Side-chain substitutions in a nanobody against a DUF465 domain-containing protein

The target, a DUF465 domain-containing protein from Gammaproteobacteria: MLSTEQSEAFMLGEDHSLLKEFPEYKDTIAKLINVDDAFAKDTKHYNTLDKEIRELELQDSPIGDESMHQLKHDRAELKNALHHRLIAGN

The starting nanobody, numbered sequentially along its chain: EVQLLESGGGLVQPGGSLRLSCAASGFIDDLLGMYWVRQAPGKGPEWVSTIILFSGRTSYADSVKGRFTISRDNSKNTLYLQMNSLRAEDTAVYYCAKKPHFRGQLDPEYRGQGTLVTVSS

Here is the predicted structure of the unmutated complex.
């Protein structure tokens, strides 16, 4: 189980982490990562997805426009789901 | 690190089918997705298909849409490309990859050795 300090270090080590999107939920994010496996997995997926989209945009990757649209849509859906979990205070 | 090994290529007639496999050694659950990229003789790499590992969403290049299907098995360590209604234009070396090609290059660090598909009468 990650400590609160380890959870914060993990989140701060990424360019576009969930913490950067929702800094007001810092304590809730740290708590949920340690007690809710689904939240921890979804947070990792969000951070990975955001990093990959940013890399593809900066590198001018030739993947198809439909594929990029799907990635951005998935990021938005995942962000919204995580936000609802944060609002719930868990 | 993840190592990739493509297989299942061969010679097939137009209209035929093949299923390619990509065996991954290592933990692919940390990857965003997996890609099929092909390179025809004398041409640069062409993106074929993507599967996003955490959601299962798939996407395809227009040239293969409706004919090719990307999938993975329940173990999550094997990726497939089912190719139906094959055409001569599908002749290429097919790679599975952890990242798509960039600036005309498919970095060997992110792909396997490839498997040759030849579609010919």
């Amino acid at each position: 189980m990650l400590s609160t300090e380890q959870s914060e270090a993990f989140m701060l080590g990424e360019d576009h982490s969930l913490l950067k999107e929702f800094p007001e939920y810092k304590d809730t994010i740290a708590k949920l990562i340690n007690v809710d496996d689904a939240f921890a997995k979804d947070t990792k997926h969000y951070n990975t997805l955001d990093k990959e989209i940013r890399e593809l945009e900066l590198q001018d990757s030739p993947i198809g426009d439909e594929s990029m649209h799907q990635l951005k849509h998935d990021r938005a859906e995942l962000k919204n789901a995580l936000h609802h979990r944060l609002i719930a205070g868990n | 690190e993840v190592q990739l090994l493509e297989s299942g290529g061969g010679l097939v007639q137009p209209g035929g089918s093949l299923r390619l496999s990509c065996a991954a050694s290592g933990f692919i659950d940390d990857l965003l997705g997996m890609y099929w990229v092909r390179q025809a003789p004398g041409k640069g790499p062409e993106w074929v298909s993507t599967i996003i590992l955490f959601s299962g969403r798939t996407s395809y290049a227009d040239s293969v849409k409706g004919r090719f299907t990307i999938s993975r098995d329940n173990s999550k360590n094997t990726l497939y490309l089912q190719m139906n209604s094959l055409r001569a234009e599908d002749t290429a070396v097919y790679y599975c990859a952890k990242k798509p090609h960039f600036r005309g290059q498919l970095d060997p660090e992110y792909r396997g050795q490839g498997t040759l598909v030849t579609v010919s009468s």

All structures and binding effects described here were predicted by computation, not measured.

1. Changing proline 100 to glutamine in the starting binder's CDR3 shifted predicted binding unfavorably. Pro100 had rested against target Ile63. The variant could not be placed reliably on the target, so its contacts offered no explanation.

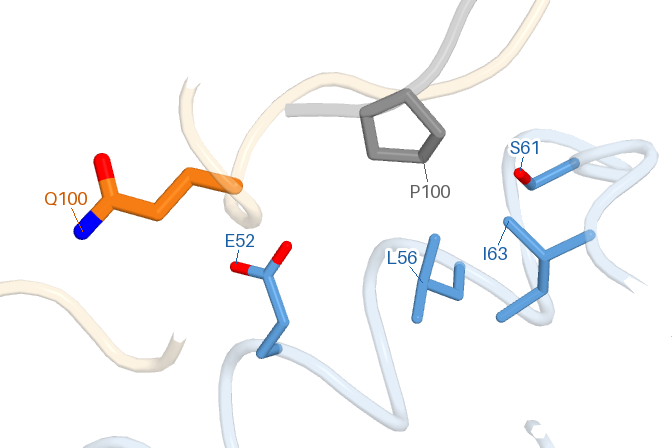
Proline 100 (gray, old) to glutamine (orange, new), overlaid on the earlier pose, with target Glu52, Leu56, Ser61 and Ile63 (blue). In every panel, a dashed line is a polar contact in that particular model; a bond that most other predictions lack is treated as absent in the text.

2. If phenylalanine 102 in CDR3 were changed to valine, binding would be about the same, the prediction indicated. Both side chains lay against target Gln59, suggesting that this contact did not need an aromatic ring. Phe102 was retained.

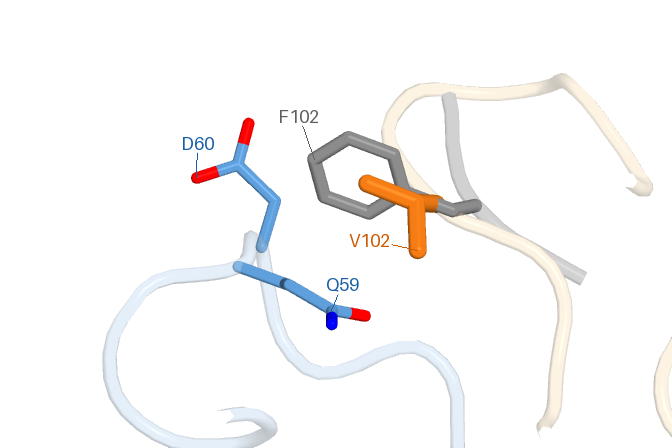
Phenylalanine 102 to valine, with target Gln59 and Asp60.

3. The leucine 32 to proline substitution in CDR1 enhanced predicted affinity. Proline kept leucine's contacts with target Leu49 and Glu52 and added Thr48, perhaps by holding the loop in a suitable shape. Target Glu52 gained a hydrogen bond from binder Tyr35 but lost its salt bridge to binder Lys99. This variant became the running best.

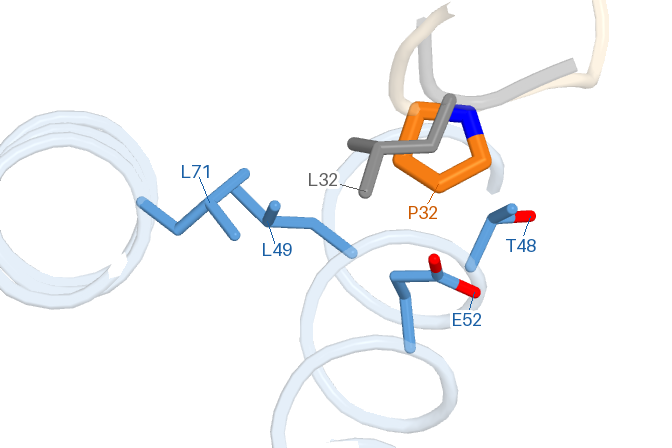
Leucine 32 to proline, with target Thr48, Leu49, Glu52 and Leu71.

4. Glycine 33 to leucine, when placed in CDR1 of the running best, shifted predicted binding favorably. Glycine had made no lasting contact, whereas leucine reached target Glu52 and Leu71, plausibly filling a gap. Binder Lys99 also recovered its salt bridge to target Glu52. Leu33 was carried forward.

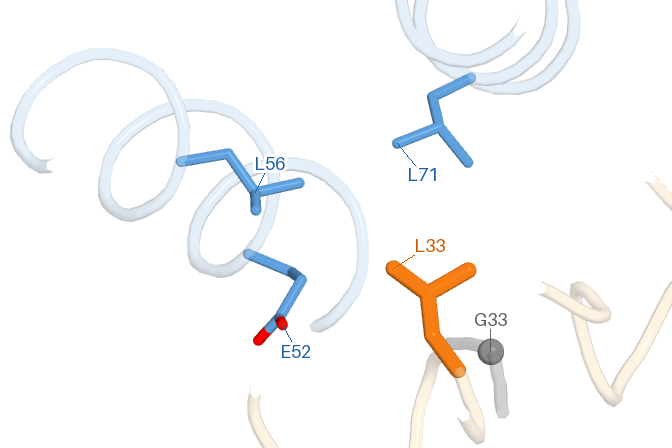
Glycine 33 to leucine, with target Glu52, Leu56 and Leu71.

5. If serine 55 in CDR2 were changed to aspartate, predicted binding would be severely compromised. Serine had formed a hydrogen bond to target Asp74. Aspartate instead set one negative charge beside another, and the two probably repelled each other.

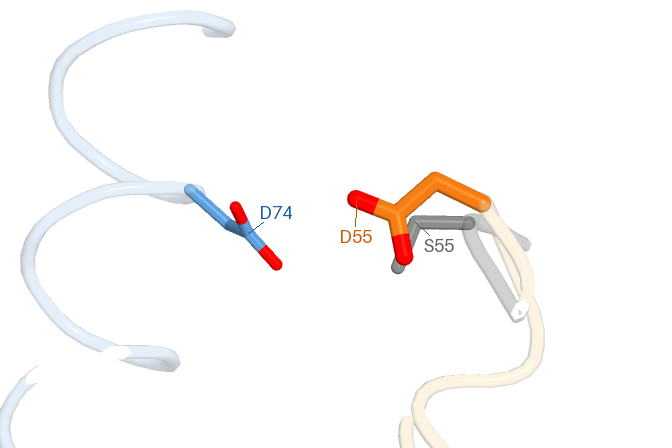
Serine 55 to aspartate, with target Asp74.

6. The paired substitutions tyrosine 35 to histidine in CDR1 and phenylalanine 54 to leucine in CDR2 reduced predicted affinity. His35 lost tyrosine's hydrogen bond to target Glu52 and only grazed target Ile63. Phe54 had nestled among target His45, Leu49 and Leu78, while leucine merely brushed His45 and Leu78. The trial did not separate the two effects.

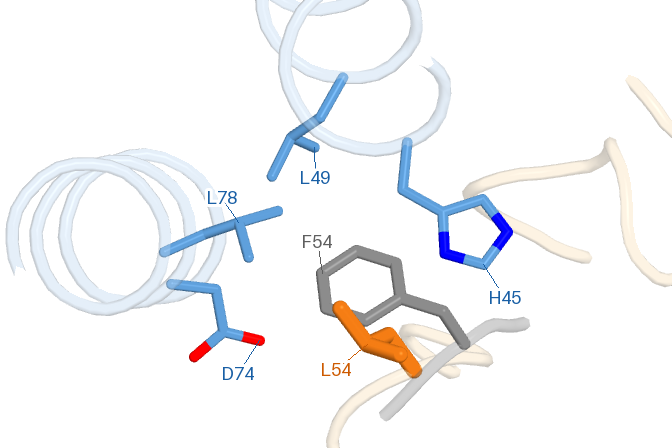
Phenylalanine 54 to leucine, with target His45, Leu49, Asp74 and Leu78.

7. Arginine 57 to tyrosine, when placed in CDR2 of the running best, shifted predicted binding sharply for the worse. Arginine had lain along target Gln70 and Asp74, forming a salt bridge with the latter. Tyrosine kept only the Gln70 contact, which suggested that this acidic region favored a positive partner.

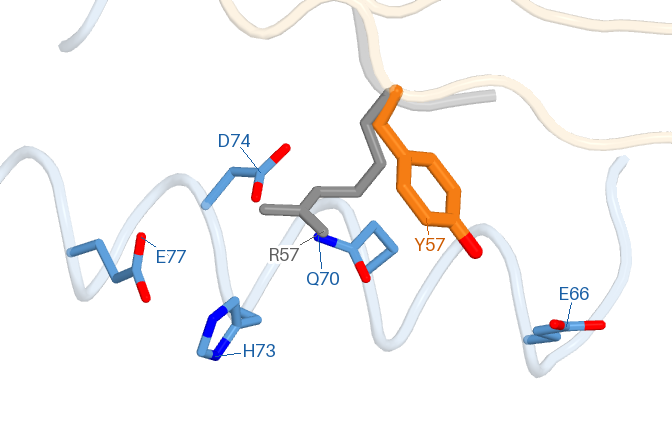
Arginine 57 to tyrosine, with target Gln70, His73, Asp74 and Glu77.

8. If proline 32 to aspartate in CDR1 were combined with lysine 98 to tyrosine in CDR3, modelled binding would be greatly compromised. Pro32 had met target Thr48 and Glu52, and Lys98 had skimmed that glutamate, but neither replacement held a contact. The binder shifted on the target, and its Asp30 lost a salt bridge to target Lys44. Either substitution could have been responsible.

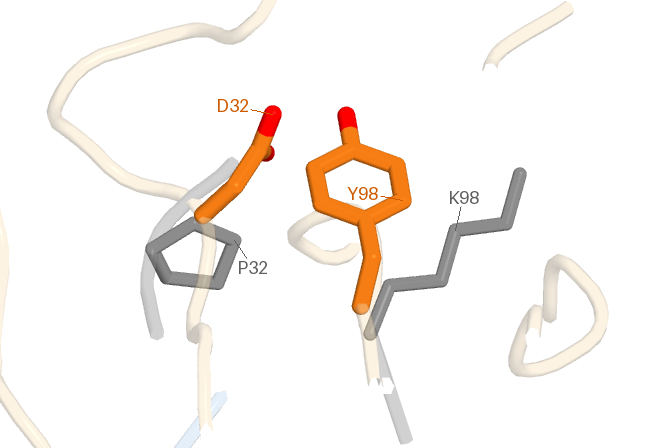
Proline 32 to aspartate and lysine 98 to tyrosine, with the earlier binder overlaid on the new pose.

9. The isoleucine 52 to threonine substitution in CDR2 greatly reduced predicted affinity. Isoleucine had leaned on target Leu71 and Asp74, whereas the smaller, more polar threonine met target Glu52. Binder Phe54 lost contact with target Leu49 and Leu78, and binder Ser55 lost its hydrogen bond, so isoleucine may have helped seat the loop.

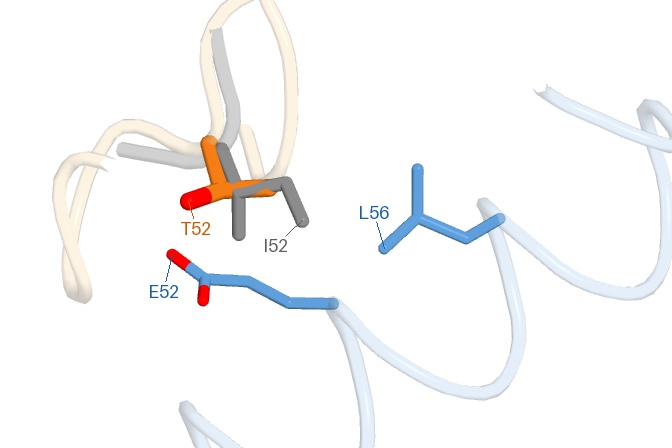
Isoleucine 52 to threonine, with target Glu52 and Leu56 and the earlier binder overlaid on the new pose.

10. Isoleucine 52 to arginine, when placed in the running best, shifted predicted binding unfavorably. Arginine kept the contact with target Leu71 and formed a salt bridge with target Asp74. However, binder Ser55 lost its hydrogen bond to that aspartate, and binder Phe54 left target Leu49. The new charge pair apparently did not make up for disturbing its neighbors.

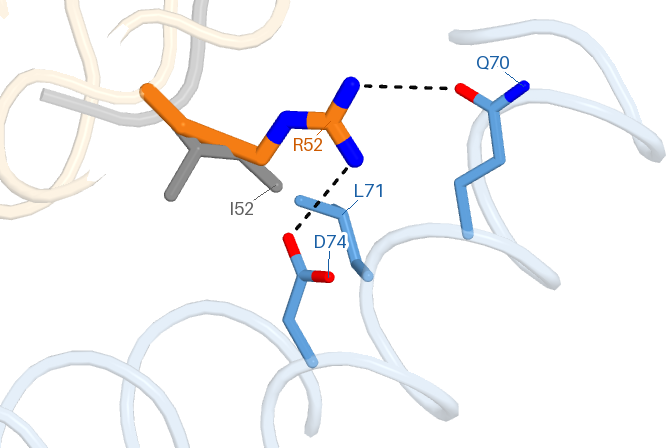
Isoleucine 52 to arginine, with target Gln70, Leu71 and Asp74.

11. If tyrosine 35 to phenylalanine and arginine 57 to glutamine were made together, predicted binding would be badly compromised. Lacking a hydroxyl, Phe35 lost the hydrogen bond to target Glu52. Gln57 still met target Gln70 but could not form the salt bridge to Asp74. That loss echoed trial 7, although neither substitution was tested alone.

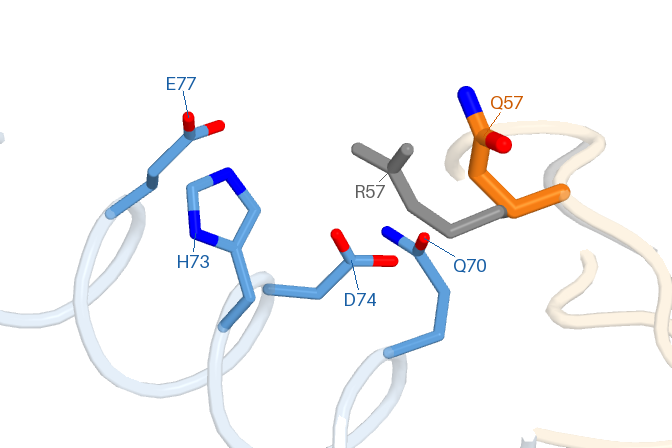
Arginine 57 to glutamine, with target Gln70, His73, Asp74 and Glu77.

12. The phenylalanine 54 to glycine substitution steeply reduced predicted affinity. The ring had covered target His45, Leu49 and Leu78, while glycine scarcely reached His45. This largely hydrophobic patch seemed to need a bulky side chain.

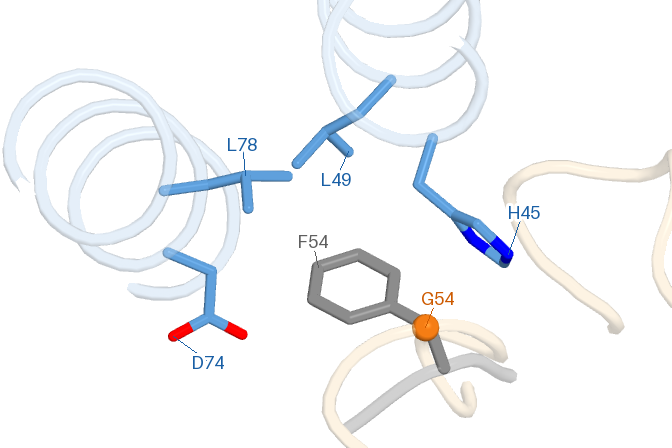
Phenylalanine 54 to glycine, with target His45, Leu49, Asp74 and Leu78.

13. Serine 55 to histidine and lysine 99 to histidine, when placed together in the running best, shifted predicted binding unfavorably. His55 lost serine's hydrogen bond to target Asp74 and found no stable partner. In CDR3, lysine's salt bridges to target Glu52 and Glu55 gave way to a hydrogen bond between the mostly uncharged histidine and Glu52. Either loss could have mattered.

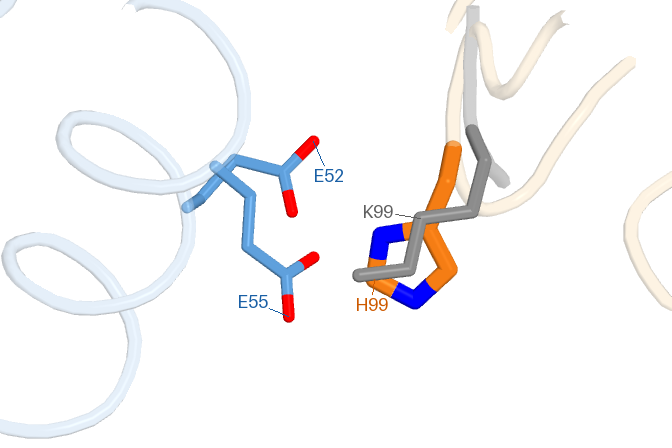
Lysine 99 to histidine, with target Glu52 and Glu55.

14. If tyrosine 35 to histidine and serine 55 to asparagine were made together, predicted binding would be improved. Asn55 preserved the hydrogen bond to target Asp74. His35 gave up the hydrogen bond to target Glu52 and lightly touched target Ile63, against which binder Pro100 now settled. These contacts did not clearly explain the gain, and neither substitution could be credited alone. Both entered the running best.

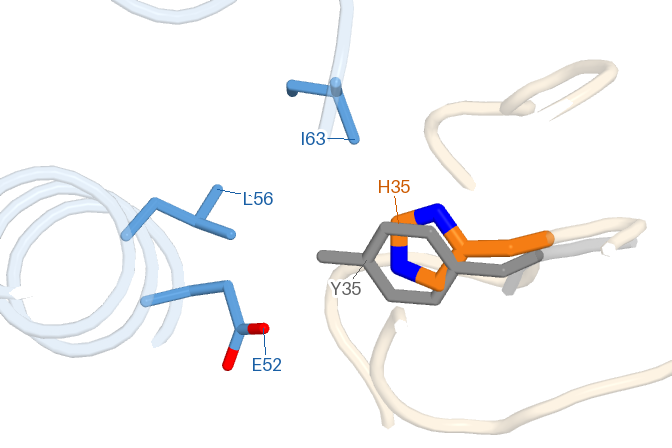
Tyrosine 35 to histidine, with target Glu52, Leu56 and Ile63.

15. The threonine 58 to arginine substitution in CDR2 was roughly neutral for predicted affinity. Threonine had only skimmed target Gln70, and arginine made no persistent contact, so the position probably lay at the edge of the interface. Thr58 was retained.

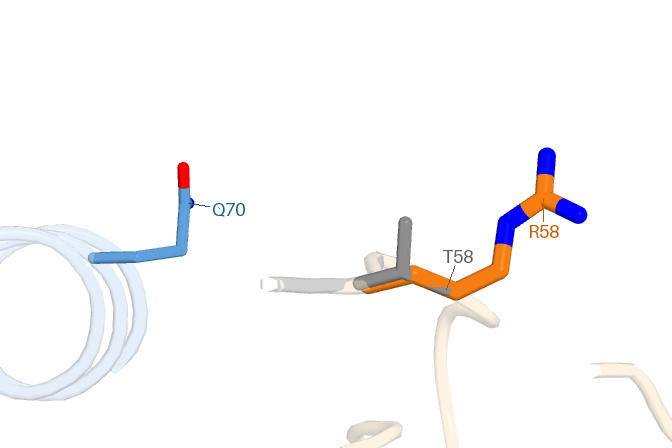
Threonine 58 to arginine, with target Gln70.

16. Proline 32 to leucine and leucine 33 to phenylalanine, when placed together in the running best, shifted predicted binding sharply for the worse. Leu32 kept target Thr48 but exchanged Glu52 for His45 and Leu49, while Phe33 kept target Glu52 and Leu71 and added Leu49. Binder Arg57, however, lost its packing against target Gln70 and Asp74 and its salt bridge to Glu77. The added bulk in CDR1 may have disturbed the fit of CDR2.

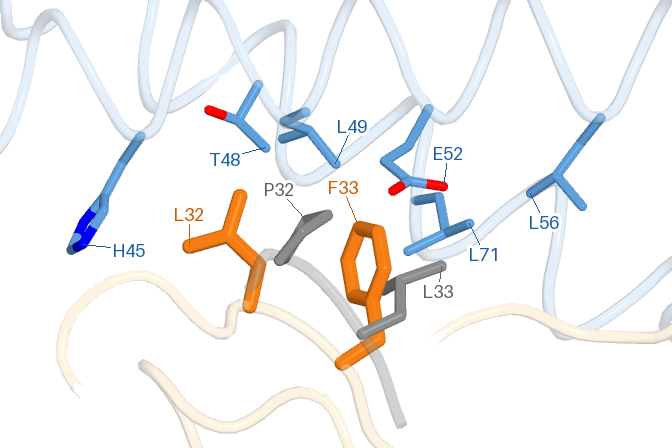
Proline 32 to leucine and leucine 33 to phenylalanine, with target His45, Thr48, Leu49, Glu52 and Leu71.

The best design overall came from trial 14 and carried Pro32, Leu33, His35 and Asn55. It was predicted to bind far better than the start, with moderate confidence in the modelled interface.

Its sequence: EVQLLESGGGLVQPGGSLRLSCAASGFIDDLPLMHWVRQAPGKGPEWVSTIILFNGRTSYADSVKGRFTISRDNSKNTLYLQMNSLRAEDTAVYYCAKKPHFRGQLDPEYRGQGTLVTVSS

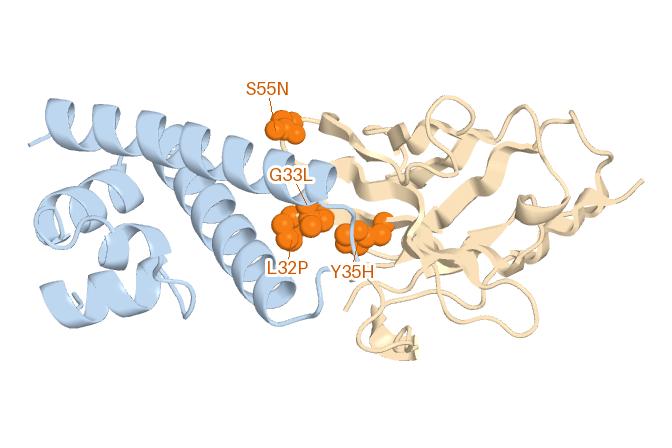
The final complex, with the target pale blue, the binder pale orange and the side chains that differ from the start as orange spheres.

Against this target, the predictions favored hydrophobic packing combined with positive or hydrogen-bonding partners for its acidic residues. In the binder's CDR2, that meant isoleucine at 52 against target Leu71 and a large aromatic at 54 over target His45, Leu49 and Leu78. It also meant a small neutral hydrogen-bond donor at 55 for target Asp74, and arginine at 57 for target Asp74 and Glu77.

In CDR1, they favored proline at 32 and leucine at 33 near target Glu52, while histidine at 35 was favored only alongside Asn55. In CDR3, the best design kept Lys99 paired with target Glu52 and Glu55, and Pro100 against target Leu56, Pro62 and Ile63. Binder positions 58 and 102 each tolerated the one substitution tried. Binder Asp30, Trp47, Ser59, Lys65 and His101 also met the target but were never varied.

The predictions disfavored a negative charge beside target Asp74, and in the binder they disfavored polar replacements at 52, loss of the ring at 54, loss of the charge at 57, glutamine at 100, and enlarging 32 and 33 together.